The target is a bacterial protein of the polyhydroxyalkanoic acid system. Its binding site is a largely hydrophobic surface of strands and loops flanked by helices, one of which carries a cluster of charged side chains.

Target sequence: MSKPVTITIPHQLGAAEARRRIEEGFGQLIGQAGGVIKDVQKSWTGDALTFSAQAMGQPVSGVLTVFADSVRMDIVLPGLLGVIAGKITGQVKKQGQLLLEKK

The binder is a 75-residue miniprotein with two helices.

Starting sequence: SEEEELEALGRAAKRMLSMFIRLVRSFVNKFERLRRRAARAGDKKKAGDLAIFKILLKGLLRILQQFYTAFANFN

Modelled complex:
């Protein structure tokens, strides 16, 4: 199971203004996508925007959480990247354990 | 072999990551151009609206680039 990538951006807008700007920017992104981003779904629950889409045929999802003085974006990498990251992580752990287990 | 399979998956991950980096960079550039156009037109509200999402995209770009570097160093 892969961990989401987290990005936090500080601001001094307050939550309501930051949320409004995020909504506007999201719309602009979709408008500029030219078909590269498809099947966009988004939903606000309080100050958290849950989103999903297909980017270049790959599923992307995440949550944008708005605070009074920052915005956090947790984004889940596409399945291929998540699977590969998990296998690479597991291989490193396996190799580490083998070095620690002496016969 | 499992080792060849892992190497092939690593190459595919690097290619996919490179494609996402290029896509995100192109959107950063598009947002910056739109922001500059709005600022030149005196539309401070639109310029500000575009700036915060551009900054989010730049943060994502930086993280993707760091992830790509980690993949390149993993042998």
């Amino acid at each position: 199971m892969s961990k989401p990538v987290t990005i936090t951006i500080p601001h001094q807008l307050g939550a309501a203004e930051a949320r409004r700007r995020i909504e506007e920017g999201f719309g602009q992104l979709i408008g500029q996508a030219g078909g590269v981003i498809k099947d966009v779904q988004k939903s606000w629950t309080g100050d958290a925007l849950t989103f999903s889409a297909q980017a270049m045929g790959q599923p992307v999802s995440g949550v944008l959480t708005v605070f009074a003085d920052s915005v956090r974006m947790d984004i889940v990498l596409p399945g291929l990247l998540g699977v590969i990251a998990g296998k690479i992580t597991g291989q490193v752990k396996k190799q580490g354990q083998l070095l620690l287990e002496k016969k | 072999s499992e080792e060849e399979e892992l190497e092939a998956l690593g190459r595919a991950a690097k290619r996919m990551l490179s494609m996402f980096i290029r896509l995100v960079r192109s959107f950063v550039n598009k947002f910056e151009r739109l922001r500059r156009r709005a600022a030149r037109a005196g539309d401070k509200k639109k310029a500000g609206d575009l700036a915060i999402f551009k900054i989010l995209l730049k943060g994502l770009l930086r993280i993707l680039q760091q992830f790509y570097t980690a993949f390149a160093n993993f042998n």

None of these binders was made or assayed, and all structures and outcomes are computed. Each variant carries one swap in the binder and is compared with the template, the best design up to that point.

## L64I

Leu64, on the binder's second helix, only grazes target Leu77. Swapping it for isoleucine brings a large predicted loss, and the variant cannot be placed reliably on the target. So slight a contact does not explain this, though branching near the backbone may disturb the binder's own packing.

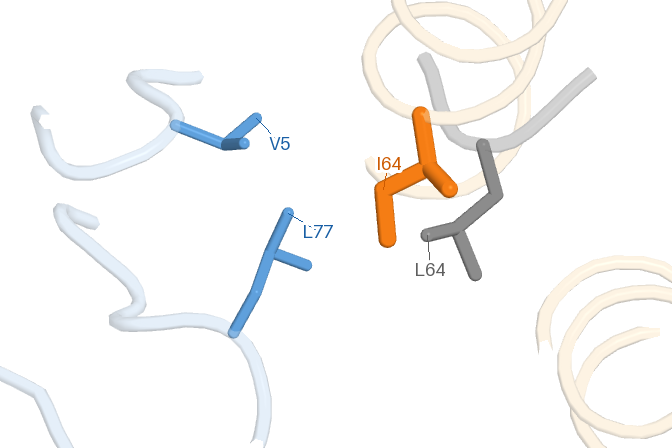
L64I overlaid on the template's pose near target Val5 and Leu77, with the old side chain gray, the new one orange and target residues blue. Dashes in these pictures mark polar contacts in a single prediction; the text goes by what most predictions agree on, which may be fewer bonds.

## M19W

Met19, on the binder's first helix, rests against target Met56. Tryptophan leaves predicted binding about the same. It keeps that contact, while neighboring binder Phe20 trades target Met56, Gln58 and Pro78 for Leu77, so the added bulk seems merely to rearrange the packing.

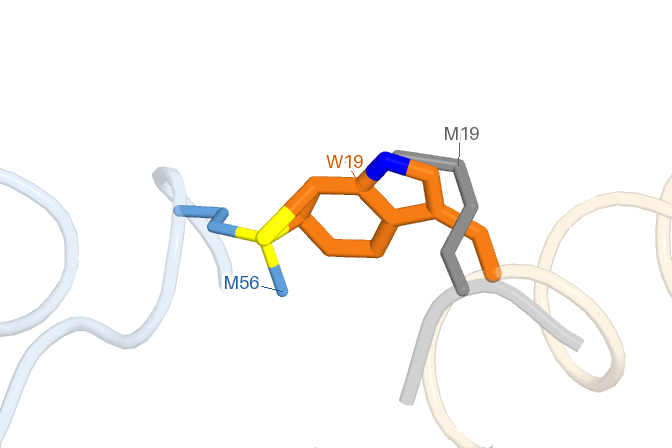
M19W beside target Met56.

## L6T

Leu6, early in the first helix, has no lasting contact with the target. Threonine is expected to make little difference. It too stays free of the target, although binder Ala70 now meets target Ile88.

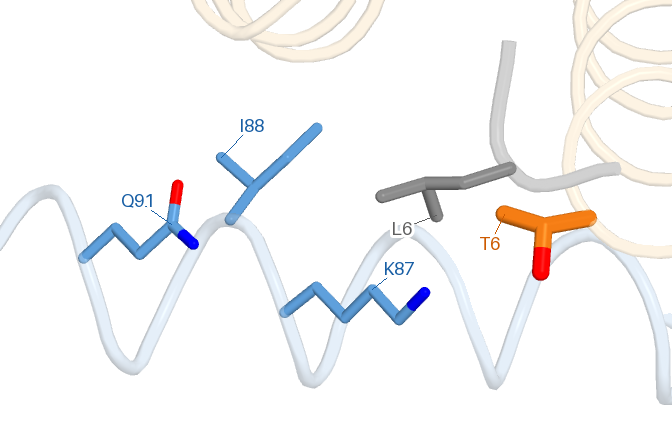
L6T with target Lys87, Ile88 and Gln91.

## D49Q

Asp49, on the second helix, forms salt bridges with target Arg20 and Arg21 while lying near the like charges of Glu17 and Glu24. The glutamine variant is expected to be a far weaker binder, and has no dependable modelled placement. A neutral amide removes attraction and repulsion together, so the salt bridges probably outweigh the cost of the nearby glutamates.

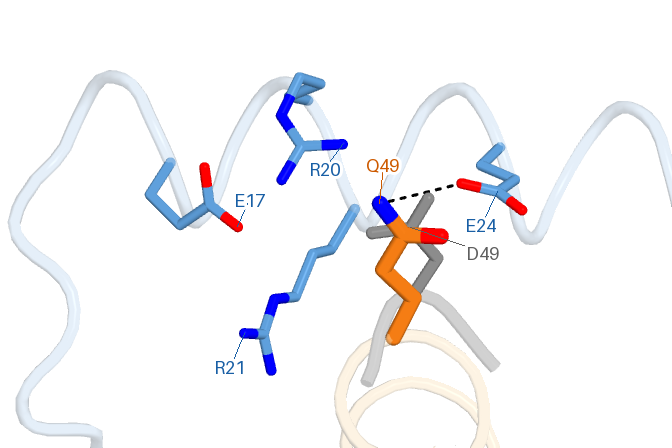
D49Q among target Glu17, Arg20, Arg21 and Glu24.

## F71V

Phe71, late in the second helix, lies against target Ile84 and Ile88. Valine gives a predicted gain, and this variant becomes the template. Val71 still touches Ile88, and binder Leu9 reaches target Lys87. A smaller hydrophobic group may let both binder helices settle more comfortably against this target helix.

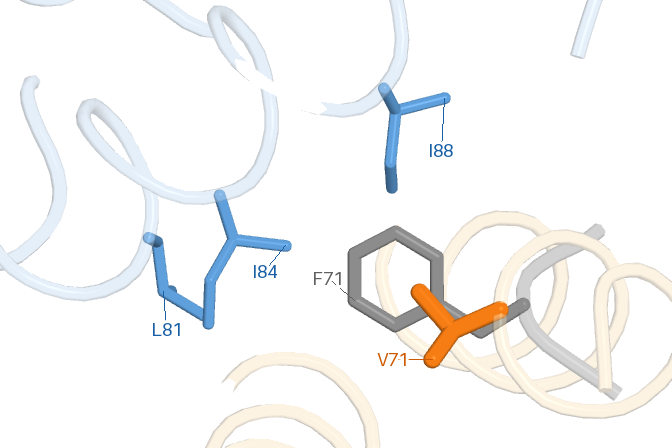
F71V with target Leu81, Ile84 and Ile88.

## I52F

On the second helix, Ile52 contacts target Ile9 and Arg21. With phenylalanine the design is expected to be a much stronger binder, and the swap joins F71V in the template. The ring touches target His11, Leu13, Ala18, Arg21 and Ile22. Binder Phe53 and Leu56 also gain contact with Ile22, while binder Ile55 leaves Ile9. The broad aromatic side chain appears to fill a recess between a target loop and helix that isoleucine left partly empty.

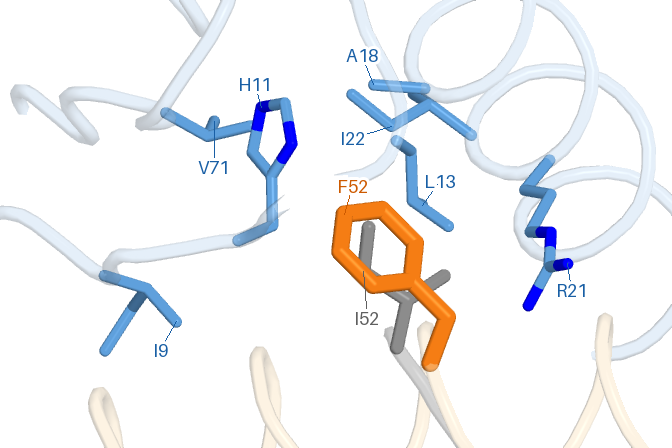
I52F with target Ile9, His11, Leu13, Ala18, Arg21, Ile22 and Val71.

## K45R

Lys45, on the second helix, sits close to another positive charge, target Arg20. Predicted binding hardly moves with arginine. The new side chain leans on Arg20, but the like-charge pairing remains.

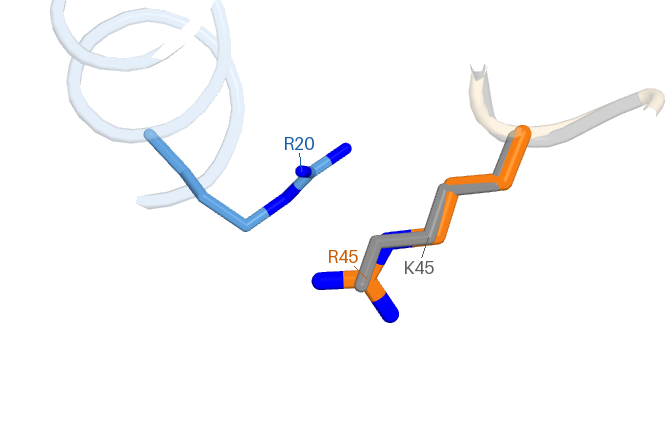
K45R beside target Arg20.

## L23M

Leu23 of the first helix meets target Val36 and Met56. Methionine is expected neither to help nor to hurt. It keeps both partners and adds target Ala55, suggesting that either aliphatic chain covers this patch adequately.

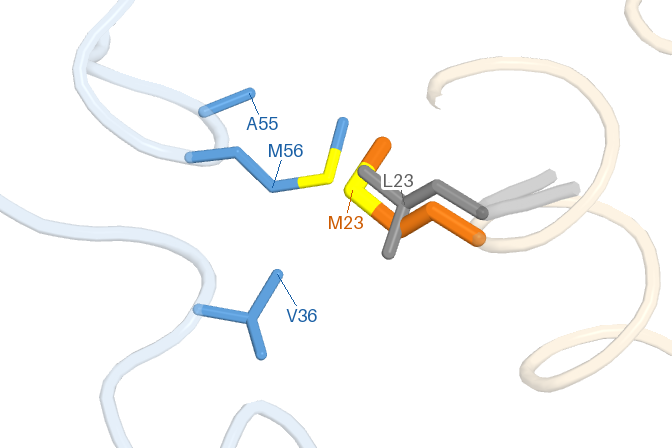
L23M with target Val36, Ala55 and Met56.

## M19Q

Binder Met19, still against target Met56, is swapped for glutamine. The predicted effect is negligible. The contact survives, as it does with tryptophan, so this position seems undemanding about size and polarity.

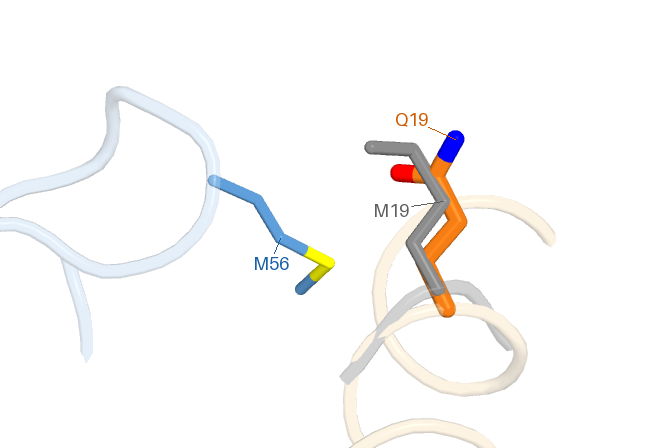
M19Q beside target Met56.

## G48K

Gly48, on the second helix, makes a backbone hydrogen bond to target Arg21. Lysine yields no clear predicted gain or loss. It only brushes Arg21, so that bond appears dispensable. Elsewhere, binder Leu9 picks up target Leu80, and binder Leu64 parts from target Leu77.

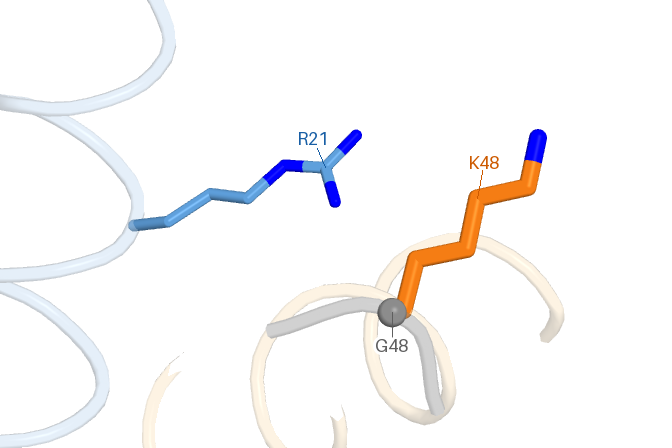
G48K beside target Arg21.

## D43N

Asp43 lies in the loop between the binder's helices, without a steady target partner. Asparagine is predicted to serve equally well. It also stays clear, though binder Leu6 gains target Lys87. Unlike that of Asp49, this charge forms no salt bridge with the target, which may be why it can go.

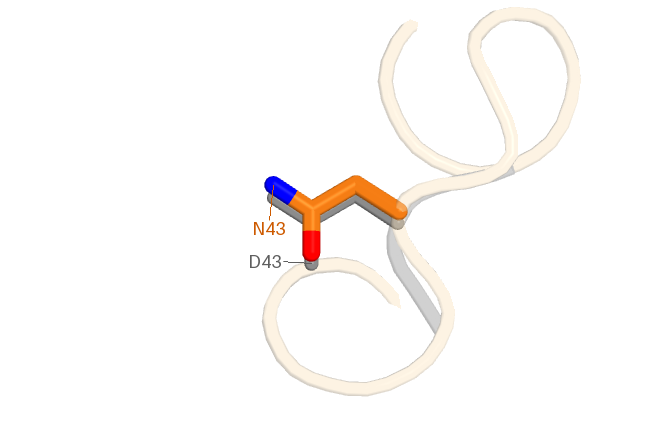
D43N, with no target residue near enough to draw.

## L17Y

Leu17, on the first helix, touches target Leu81. Expected binding holds level with tyrosine. The ring meets the same residue and finds no further target partner for its hydroxyl.

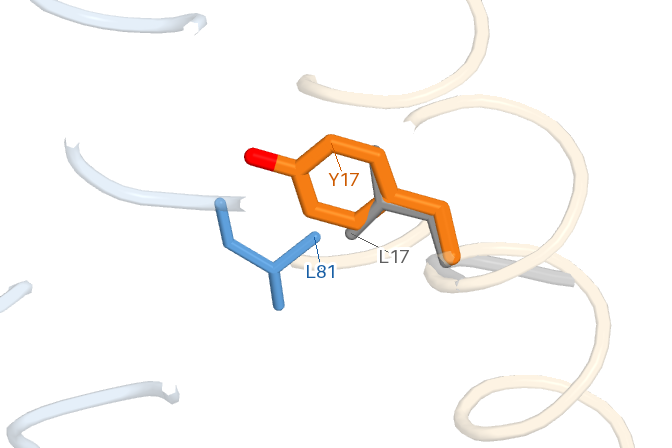
L17Y beside target Leu81.

## G10K

Gly10, within the first helix, makes no consistent target contact. Lysine is expected to help, and is carried forward with I52F/F71V. Lys10 only skims target Ile84, but binder Leu9 and Ala12 now meet target Leu80 and binder Phe67 meets Ile84, while binder Leu64 loses target Leu77. The benefit may be indirect: lysine favors a helix much more than glycine does, and could steady this end of the binder.

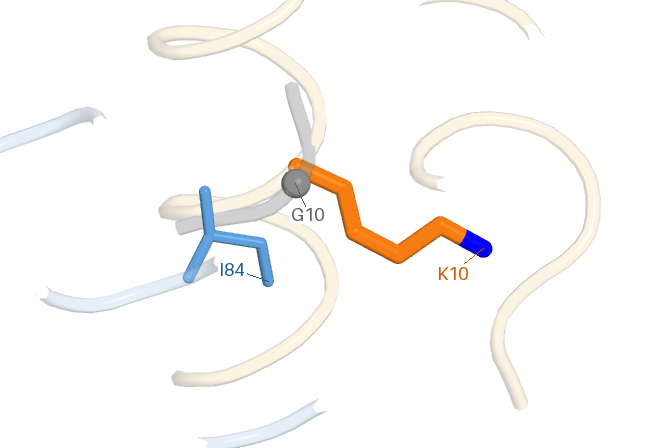
G10K near target Ile84.

## F74L

Phe74, in the binder's tail, lies against target Ile84, Lys87, Ile88 and Gln91. The leucine variant is predicted to bind about as well. All those contacts persist, and binder Phe67, Ala70 and Val71 gain Ile88, so an aromatic ring seems unnecessary here.

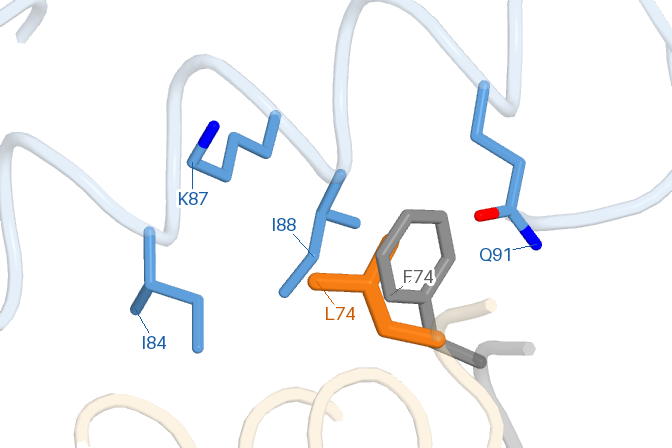
F74L with target Ile84, Lys87, Ile88 and Gln91.

## F52W

Binder Phe52 sits among target His11, Leu13, Ala18, Arg21 and Ile22. Enlarging it to tryptophan leaves the prediction essentially unchanged. The indole keeps these partners and reaches target Val71, but binder Gly48 loses its hydrogen bond to Arg21 and binder Leu50 leaves target Gln28. Binder Asp49 also moves away from target Glu24. These small changes may cancel.

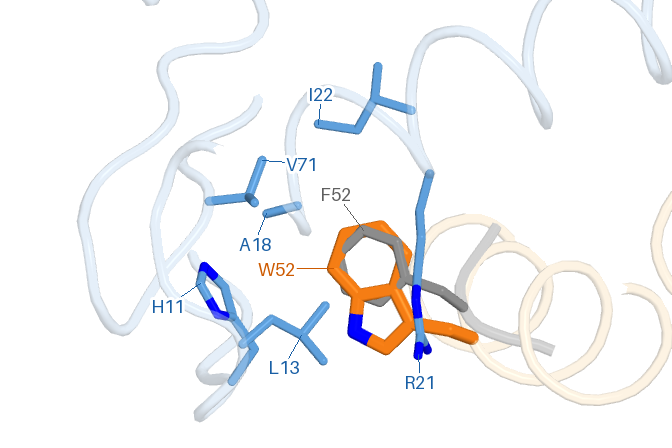
F52W with target His11, Leu13, Ala18, Arg21, Ile22 and Val71.

## F52Q

The same Phe52, in its recess beside target Leu13 and Ile22, is swapped for glutamine. A large predicted loss follows, with no trustworthy model of the complex. A smaller, polar amide probably cannot replace the ring's packing, and is costly to bury.

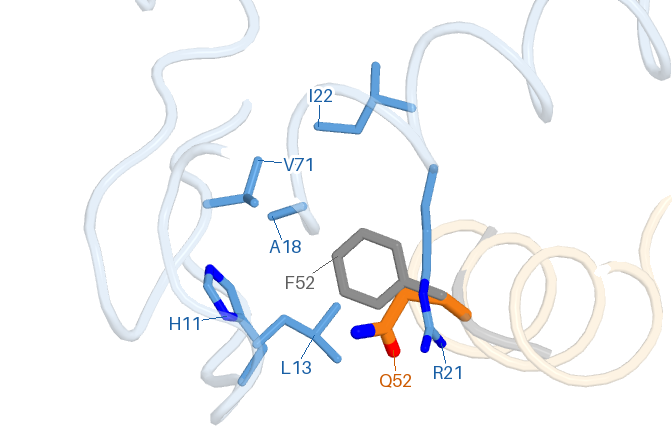
F52Q overlaid on the template's pose, with target His11, Leu13, Ala18, Arg21, Ile22 and Val71.

## A13S

Ala13, on the binder's first helix, contacts target Ile84. Serine has no appreciable effect on predicted binding. It lightly touches target Leu80, Leu81 and Ile84, while binder Ala12 loses Leu80. Its small size may make the hydroxyl tolerable.

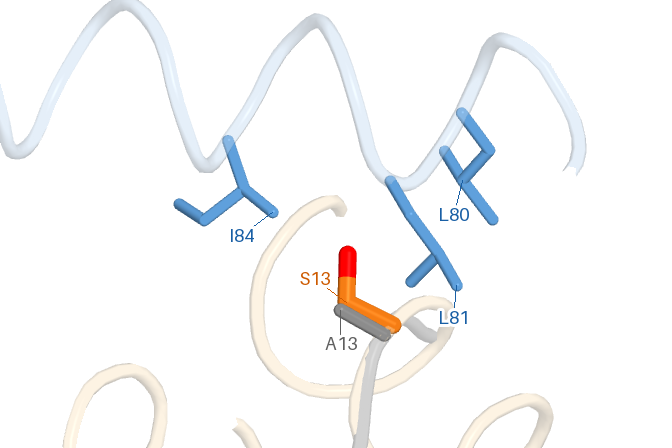
A13S with target Leu80, Leu81 and Ile84.

## V71P

In the current template, Val71 rests on target Ile84. Proline is expected to hurt. It has no steady target contact, binder Leu9 and Ala12 lose target Leu80, and binder Leu17 loses target Leu81. New contacts from binder Met16 to target Gln58 and binder Asp49 to target Glu24 apparently do not compensate. Lacking a backbone amide hydrogen, proline may distort the helix end and shift the nearby interface.

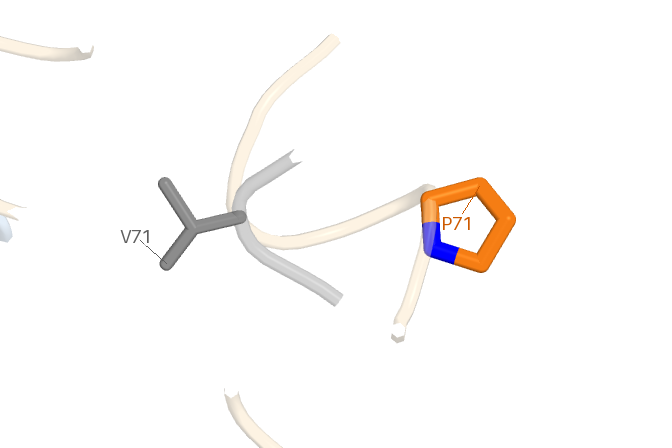
V71P with the template overlaid on the variant's pose, and no target residue near enough to draw.

## L56F

Leu56, on the second helix, contacts target Ile9, Ile22 and Met73. The phenylalanine variant is expected to be a weaker binder. The ring exchanges Ile22 for the target's Leu64, and binder Phe52 loses target Ala18, although binder Met16 and Leu60 gain target Gln58 and Ile7, respectively. Extra bulk one turn from Phe52 may compromise that residue's fit.

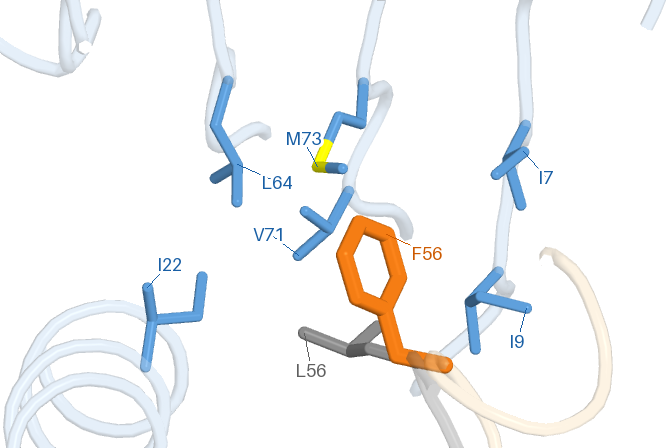
L56F with target Ile7, Ile9, Ile22, Leu64, Val71 and Met73.

## What the target wants

The best design of the series is G10K/I52F/F71V, expected to be a much stronger binder than the starting design.

Final sequence: SEEEELEALKRAAKRMLSMFIRLVRSFVNKFERLRRRAARAGDKKKAGDLAFFKILLKGLLRILQQFYTAVANFN

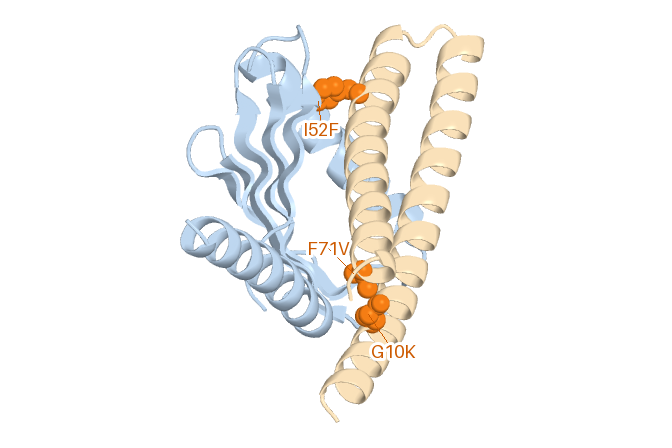
The final complex, with the target pale blue, the binder pale orange and the G10K/I52F/F71V side chains as orange spheres.

The predictions favor a broad hydrophobic face spanning both binder helices. On the first, Leu9, Ala13 and Met16 cover the target helix around Leu80 and Ile84, Phe20 and Leu23 meet target Met56, and Phe27 and Phe31 meet target Leu29. On the second, Phe53 and Phe67 extend the packing. Most of these roles rest on modelled contacts alone.

The clearest preferences lie on the binder's second helix. Position 52 favors an aromatic ring, either phenylalanine or tryptophan. Position 49 favors aspartate opposite target Arg20 and Arg21. Leucine is preferred to phenylalanine at 56 and to isoleucine at 64, the latter for unclear reasons, and compact valine is preferred to phenylalanine at 71. On the first helix, lysine is favored over glycine at 10, perhaps for helix stability.

Binder positions 6, 13, 17, 19, 23, 43, 45, 48 and 74 accept the swaps tried without predicted benefit. The predictions argue against a polar amide at 52, removal of the charge at 49, added bulk at 56, branching near the backbone at 64 and proline at 71.